Student: How should a binder meet a surface that mixes exposed aromatic rings, both kinds of charge and loop backbone available for hydrogen bonding? That is the problem posed by this site on a bacterial DUF72 domain-containing protein.

The target sequence is: MRPTGSAGEARRARLTAPPRPVDARRNFMTSSTSPERHSQARPIHTGCAGWALSSRVAGRFPSDGSHLERYARVFSSVEINSSFYRPHQPKTYARWAASTPDAFRFSVKLPRRISHELRLRDADAALIEFLAQVESLKEKLGCLLLQLPPSLALDEGAARRFFSLLRSATETPVVCEPRHATWFSEAGAATLREAGIGCVRADPPPVADAQPIGDPRISYFRLHGSPRIYESAYDAPFIDALAARLTEARRAGSEAWCIFDNTARGEAIPNALMLTAKLQTAHR

The starting minibinder, 91 residues long, is: SDDEEDRALNARMRRIFEEGLLDALYAEFLEKRAAATTKEEATELVRELAMKVFGDEAITRVILEDGPDPDVAARQVRQLGRELLGQADSA

In silico complex, binder last:
């Protein structure tokens, strides 16, 4: 699948595009966006954690090909979580990339060695090794996800050192999902924003009343299921509101991701299908 | 090696799925959980469940670290089992 031609309809992305010669009020304009801007609207990256196609949902997908091939003909993105638990060979990532259309994008979760064992300290070798593995996704590597253990409080020095290393090693978009209250502070927001790291918008929120603030150029929604985390399906009113939030994030210039992680009872795919349908209707 | 460990985990997950064991193991956990009266008892039941599903102490440890509430951790075992199975089919 190839991006549409952009000749007369190119659009500028606030997160990655160069600032446009610009009206002082707004980079992205003016009474209307140009046809180029509309035709170049950034995709909303939607999908699930993993690509399991149980028999319950298999009929919702094309019948031929591997599970990943079938999944990728319906969804534009996926989050790989298995990388957190064990390393994968570069050839595995290359095979996964080859199994998807040109426009498909992967988000890849950083390994537990970095976040949970090393707790962001002395992670140079582990990070370089991981980045070398995921590099085989090439242009389809769309985002890196760093999920922190709930017990990891913000240590600004350690976090800044790690994020500096990360930014020196890759230009791939990065989001962080902190789960300790100390990250949802002015210091946490500044630490993420200064490094160009998005802050995951998790549901349910990991900390009551927390506001996930980071680099505003990327908006990454992770839907873990509520009220029974990992398990519950989301209802139609929730998905309507989510679609509106994603559309607004894109309109405001953010690169938008939405990943359903409520996989314990197989509810992620039905929810992602519902969201996809609502986004297509809204985009008319 | 990492490649051999990846293949072994994938093979285990395929067997658990093909034999319907994930749902059966989770149902067994729920029965025992209903009788448990302390957090320590419930946590040990989750450890047993995760070891039966994954056969991997490192995976089990992370699940328990990420979910200090044992009922949440048990749901994460089920979640992870389904996610790893999907990738095993594609590998």
């Amino acid at each position: 699948m190839r991006p549409t031609g952009s000749a007369g309809e190119a659009r500028r992305a606030r997160l990655t595009a160069p600032p446009r010669p610009v009206d002082a009020r707004r980079n992205f304009m003016t009474s209307s966006t140009s046809p180029e801007r509309h035709s170049q609207a950034r995709p909303i990256h939607t999908g699930c954690a993993g690509w399991a196609l149980s028999s319950r949902v298999a009929g919702r997908f094309p019948s031929d090909g591997s599970h990943l091939e079938r999944y990728a003909r319906v969804f534009s993105s996926v989050e790989i979580n298995s990388s957190f638990y064990r390393p994968h060979q570069p050839k595995t990532y290359a095979r996964w990339a080859a199994s998807t259309p040109d426009a498909f994008r992967f988000s890849v979760k950083l390994p537990r060695r970095i976040s949970h064992e090393l707790r962001l300290r002395d992670a140079d070798a582990a990070l370089i090794e991981f980045l070398a593995q995921v590099e085989s996704l090439k242009e389809k590597l769309g985002c890196l996800l760093l999920q922190l253990p709930p017990s990891l409080a913000l240590d600004e020095g350690a976090a800044r050192r790690f994020f500096s290393l990360l930014r020196s090693a890759t230009e791939t978009p990065v989001v962080c999902e902190p789960r300790h209250a100390t990250w949802f502070s002015e210091a946490g927001a500044a630490t993420l924003r200064e490094a160009g790291i998005g802050c995951v918008r998790a549901d349910p929120p990991p900390v009551a009343d927390a506001q996930p603030i980071g680099d505003p150029r990327i908006s990454y929604f992770r839907l873990h299921g509520s009220p029974r985390i990992y398990e519950s399906a989301y209802d139609a009113p929730f998905i309507d509101a989510l679609a509106a939030r994603l559309t607004e994030a894109r309109r405001a210039g953010s690169e938008a991701w939405c990943i359903f992680d409520n996989t314990a009872r197989g509810e992620a795919i039905p929810n992602a299908l519902m969201l996809t349908a609502k986004l297509q209707t809204a985009h008319r | 090696s990492d490649d051999e460990e990846d293949r072994a985990l994938n093979a285990r997950m395929r067997r658990i799925f093909e034999e319907g064991l994930l749902d059966a193991l989770y149902a067994e956990f729920l029965e025992k959980r209903a009788a448990a009266t302390t957090k320590e008892e419930a946590t040990e039941l989750v450890r047993e469940l995760a070891m039966k599903v994954f056969g991997d102490e490192a995976i089990t440890r992370v699940i328990l670290e990420d979910g200090p509430d044992p009922d949440v951790a048990a749901r994460q075992v089920r979640q992870l089992g389904r996610e790893l199975l999907g990738q095993a089919d594609s590998a």

Tutor: We can compare variants, each built on the best design so far. All the structures and effects on binding here come from a structure prediction model, with no laboratory measurement behind them.

Student: What happens with E65D+E83R, in binder helices 4 and 5?

Tutor: The pair is predicted to weaken binding, so it is dropped. The shorter D65 loses the salt bridge to target R119. E83 hydrogen-bonds to target N81 and T263 but lies near the like-charged D261; R83 keeps a bond to N81, loses T263, reaches target A49 and pairs with D261. That attractive charge pairing evidently isn't enough, though the two substitutions can't be judged separately.

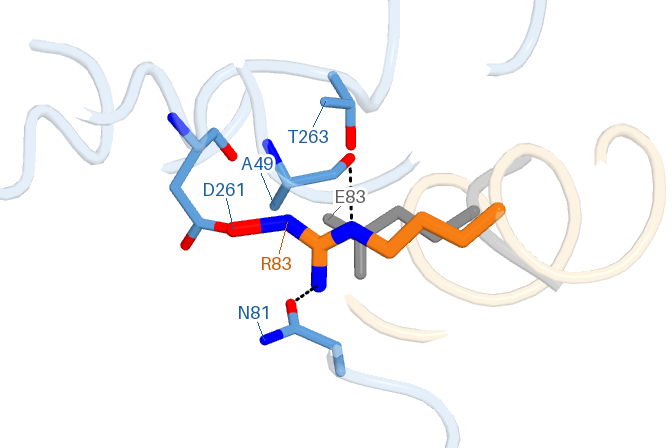
E83R is shown with the old side chain in gray, the new one in orange and target A49, N81, D261 and T263 in blue. Each close-up shows one of several predicted models, with close polar atoms joined by dashes; the discussion ignores those that don't recur across predictions.

Student: And D6Y+Q79Y, in helices 1 and 5?

Tutor: Computed binding goes down sharply, and the start stays. Y6 trades a salt bridge with target R86 for contact with target H88. Y79 still meets target Y230 and D261 and adds a bond to N81, but gives up glutamine's hold on the D261 backbone and A264. The lost charge, a bulky ring in a close-fitting polar site, or both may be responsible.

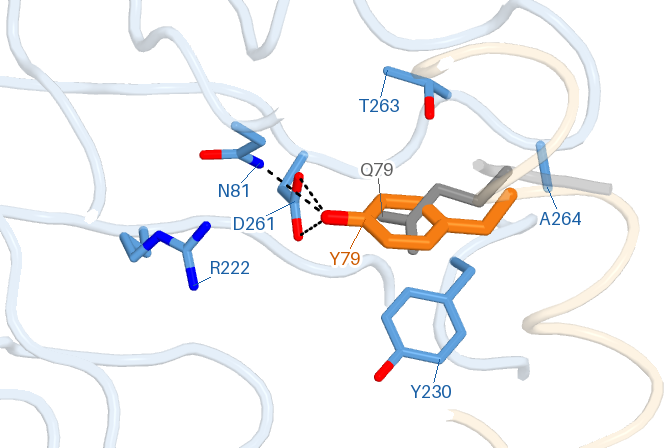
Q79Y is shown among target N81, Y230, D261 and A264.

Student: What about reversing a charge in helix 5 with R78E?

Tutor: Computed binding is about the same, so it isn't kept. R78 hydrogen-bonds to the backbone of target A264 but sits near the positive R265. Glutamate exchanges the A264 contact for a salt bridge with R265, perhaps an even trade.

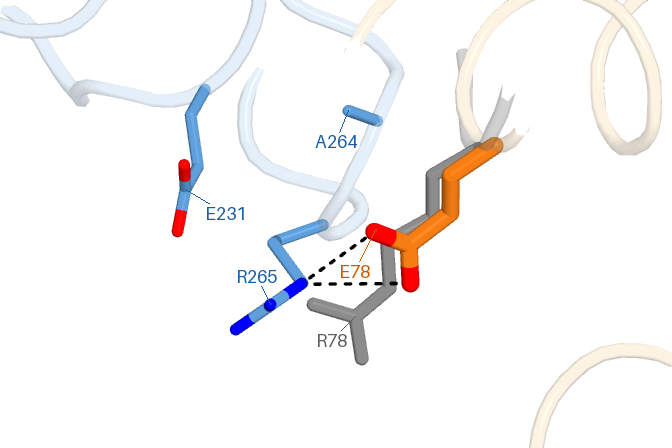
R78E appears beside target E231, A264 and R265.

Student: And the neutral R78Q?

Tutor: It is level by the score, and we stay with the start. Glutamine rests against target A264, shedding both the repulsion and the backbone hydrogen bond. Removing the positive charge seems insufficient by itself.

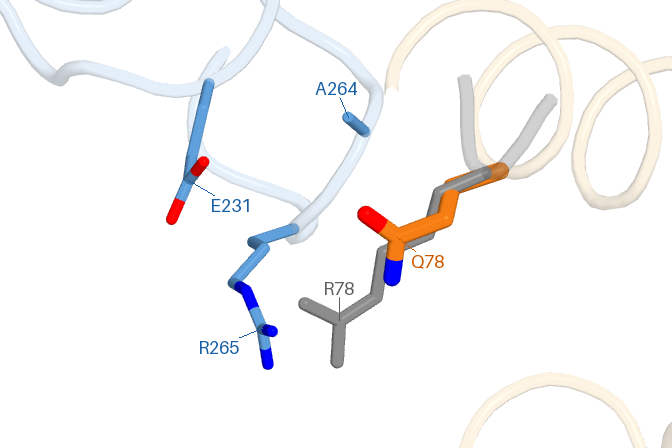
R78Q appears beside target E231, A264 and R265.

Student: How does R82N+L85I fare, further along helix 5?

Tutor: It is predicted to strengthen binding and becomes the best design so far. R82 lies against target A264 and bonds to its backbone, whereas N82 bonds to the backbone of target T263. A short amide may suit this loop better than a long cation. Position 85 has no lasting target contact before or after, but an indirect effect is possible, so the credit belongs to the pair.

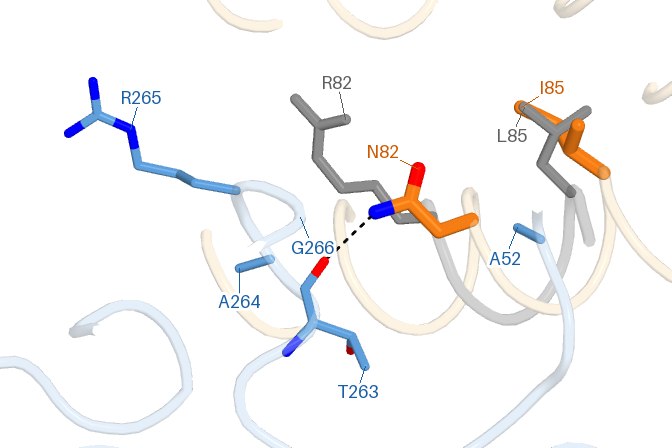
R82N+L85I is shown with target A52, T263, A264 and R265.

Student: With those carried forward, what does Q76A do in the same helix?

Tutor: Predicted binding hardly moves, and Q76 stays. Alanine touches target Y230 as glutamine does, suggesting that this contact doesn't need the amide.

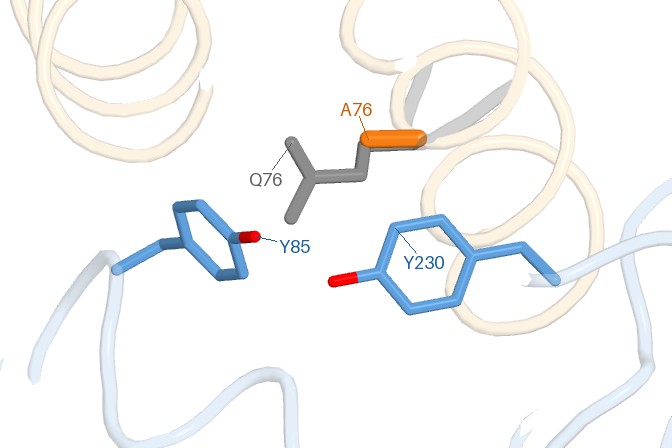
Q76A is shown near target Y85 and Y230.

Student: What comes of R78M?

Tutor: This step is predicted to boost binding, and it is kept. Methionine lies against target A264, without arginine's hydrogen bond or its charge beside target R265. Binder D23 now forms a salt bridge with R265, and binder Y26 leans on it. Binder D66 exchanges its bond to target H116 for a salt bridge with R112, while binder V62 leaves target F84. Since glutamate and glutamine bring no gain, nonpolar packing may be what helps, although those variants lack R82N+L85I.

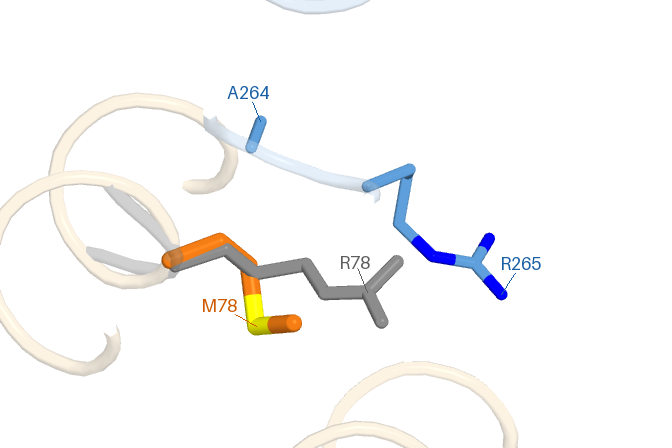
R78M is drawn with target A264 and R265.

Student: On that design, what about A27E in helix 2?

Tutor: Computed binding holds steady, so it is set aside. Alanine has no stable target contact, and glutamate gains a salt bridge with target R265. That arginine already has binder D23 as a partner, which may leave little for another acid to add.

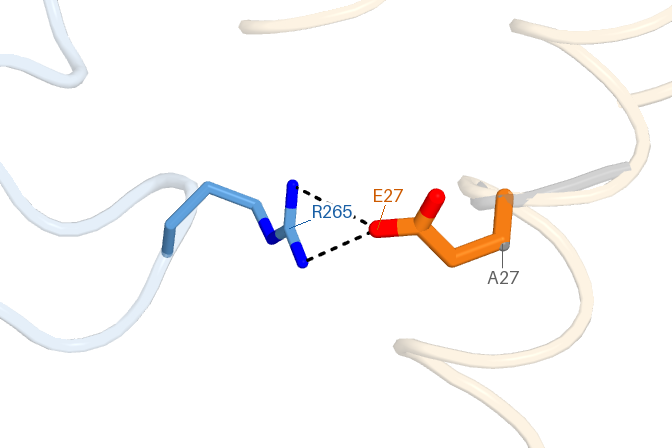
A27E is drawn with target R265.

Student: And D2L+Q76S, in helices 1 and 5?

Tutor: They are neither superior nor inferior by the score, and aren't retained. L2 settles against target Q89, which aspartate only grazes, while S76 nearly loses target Y230. The effects could both be small, or could cancel.

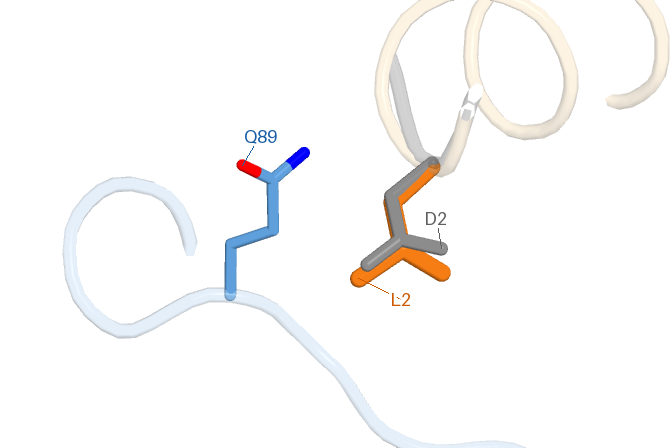
D2L is shown beside target Q89.

Student: What does L30S+D66H do, in helices 2 and 4?

Tutor: It leaves predicted binding much as it is, and isn't adopted. S30 loses leucine's faint contact with target R265. H66 gives up the salt bridge with target R112 and instead lies against target F84 and H116. Ring packing may compensate for the lost charge pair.

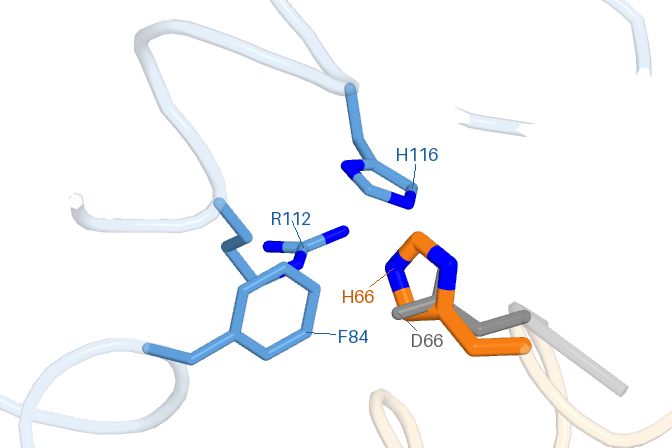
D66H is shown among target F84, R112 and H116.

Student: How about E83V in helix 5?

Tutor: Computed binding is essentially unchanged, and E83 remains. In the best design so far, this glutamate fits against target G50, N81 and S82, hydrogen-bonding to the latter two. Valine only brushes them, while binder Q79 gains a bond to target T263. Stripping water from a carboxylate is costly, so its hydrogen bonds may bring little net benefit.

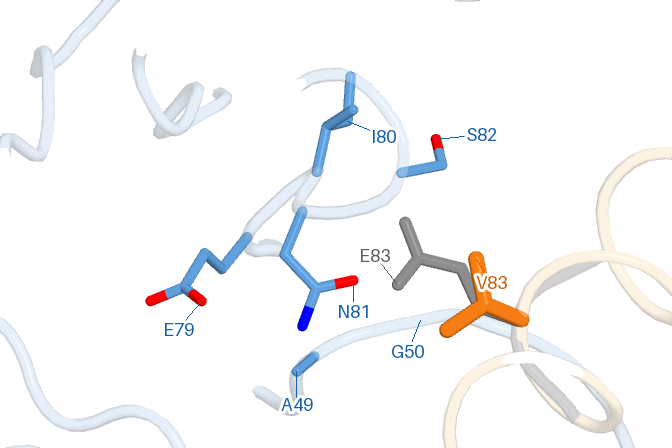
E83V appears with target A49, G50, N81 and S82.

Student: And R75Y+Q79N, also in helix 5?

Tutor: The result is about a tie by the score, so neither is carried forward. Y75 replaces the salt bridge to target E231 with a hydrogen bond, and leaves the target's I229 backbone and like-charged R228. N79 bonds to target T263 and the A264 backbone in place of D261. Both positions still lie against target Y230 and A264, which may be why the rearrangement is tolerated.

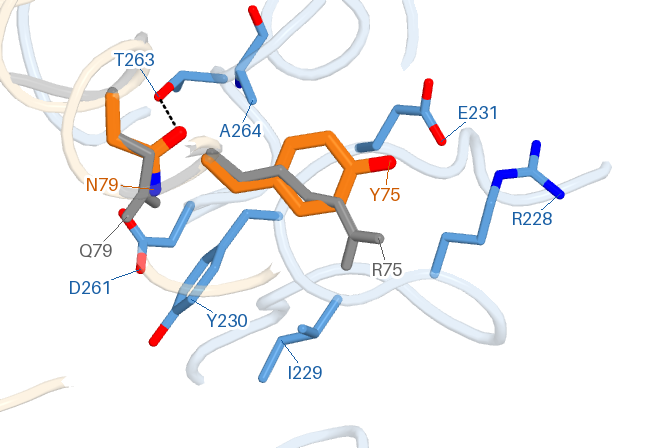
R75Y+Q79N is shown with target R228, Y230, E231, D261, T263 and A264.

Student: What follows from E65R in helix 4?

Tutor: No clear change in binding is predicted, and E65 stays. Its salt bridge, now with target R112, gives way to two neighboring positive charges. The contacts don't explain why that goes unpenalized.

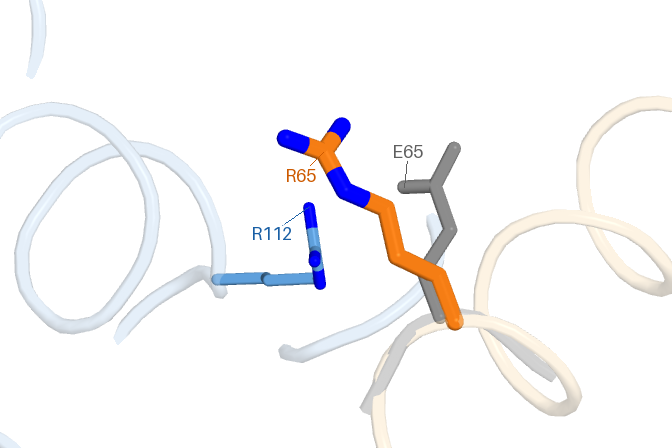
E65R is drawn beside target R112.

Student: What about A91H, in the binder's tail?

Tutor: It is comparable by the score and isn't taken up. Alanine only skims target G65 and S66, and histidine finds no steady partner, so there seems little to lose.

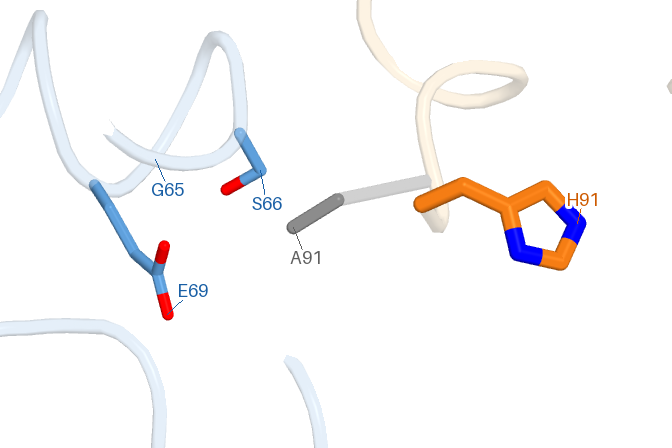
A91H is shown near target G65, S66 and E69.

Student: And D2T, near the start of helix 1?

Tutor: Computed binding stays about level, so D2 remains. Threonine makes fuller contact with target Q89, as leucine does, but that contact appears to matter little.

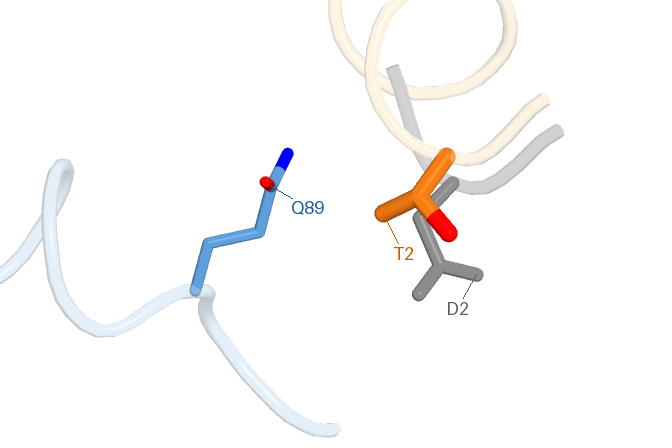
D2T is shown beside target Q89.

Student: How does L9A+Q76S do, in helices 1 and 5?

Tutor: It is predicted to diminish binding and is dropped. L9 rests on target R86, which alanine hardly reaches, and S76 again withdraws from target Y230. Binder D66 also loses its salt bridge with target R112. Because Q76S is tolerated alongside D2L, losing leucine's packing is the likelier cause, though no step isolates L9A.

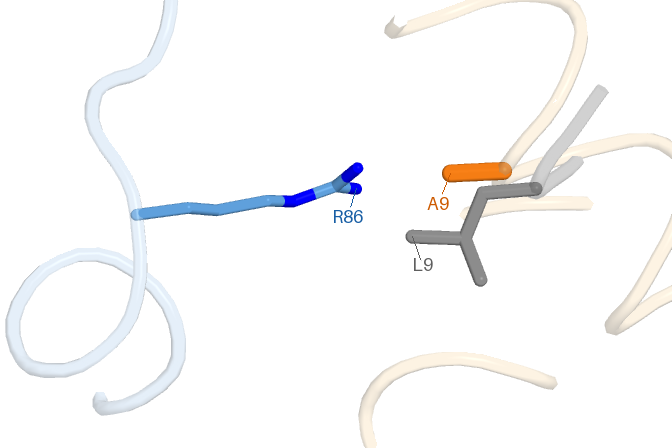
L9A is drawn with target R86.

Student: What does E5D do in helix 1?

Tutor: It makes no appreciable difference to predicted binding and isn't kept. Neither acid holds a contact with the target, and the charge is preserved.

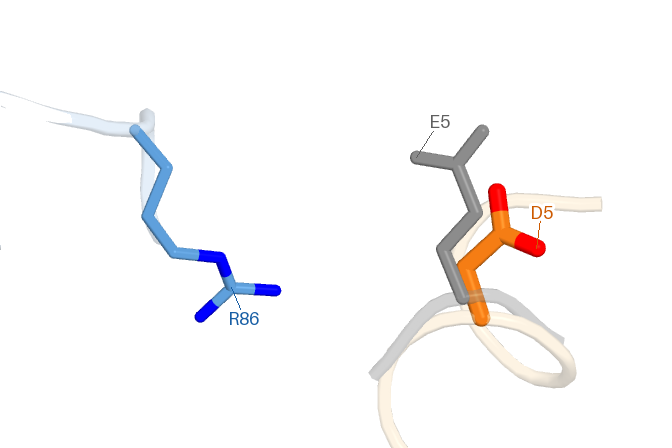
E5D is drawn with target R86.

Student: Which design ranks highest overall?

Tutor: The one carrying R78M+R82N+L85I, which is far superior to the start by the score and has a confidently predicted interface.

Its sequence is: SDDEEDRALNARMRRIFEEGLLDALYAEFLEKRAAATTKEEATELVRELAMKVFGDEAITRVILEDGPDPDVAARQVMQLGNELIGQADSA

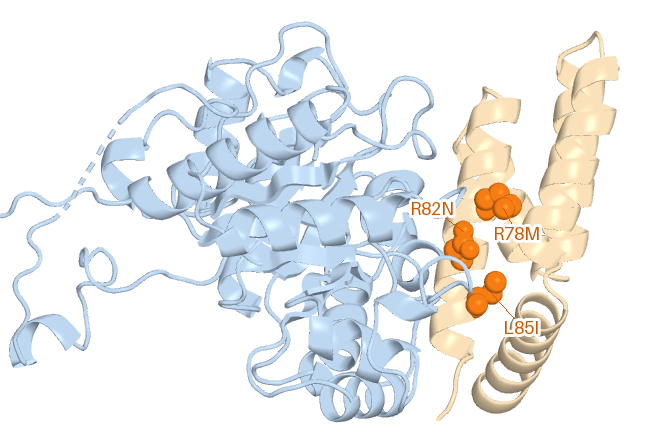
The whole complex shows the target in pale blue and the binder in pale orange, with R78M+R82N+L85I as orange spheres.

Student: So what does this target want from a binder?

Tutor: The predictions favor an interface carried by helix 5, with uncharged side chains facing the target's T263 to R265 loop: nonpolar M78, and the short amide N82 accompanied by I85. Binder D23 and Y26 attend to target R265. Binder V72, R75 and Q79 gather around target Y230, with an amide at 79 supplying hydrogen bonds, while binder L80 and Q87 cover target Y85 and W51 respectively. In helix 1, the favored arrangement meets target R86 with both an acid, D6, and a sizeable hydrophobic residue, L9, although the evidence for each comes from paired substitutions.

The combinations to avoid are tyrosines at 6 and 79, arginine at 83 with a shortened acid at 65, and small residues at both 9 and 76. Binder positions 2, 5 and 91 appear indifferent to the substitutions tried, and an extra salt bridge is no guarantee of stronger predicted binding.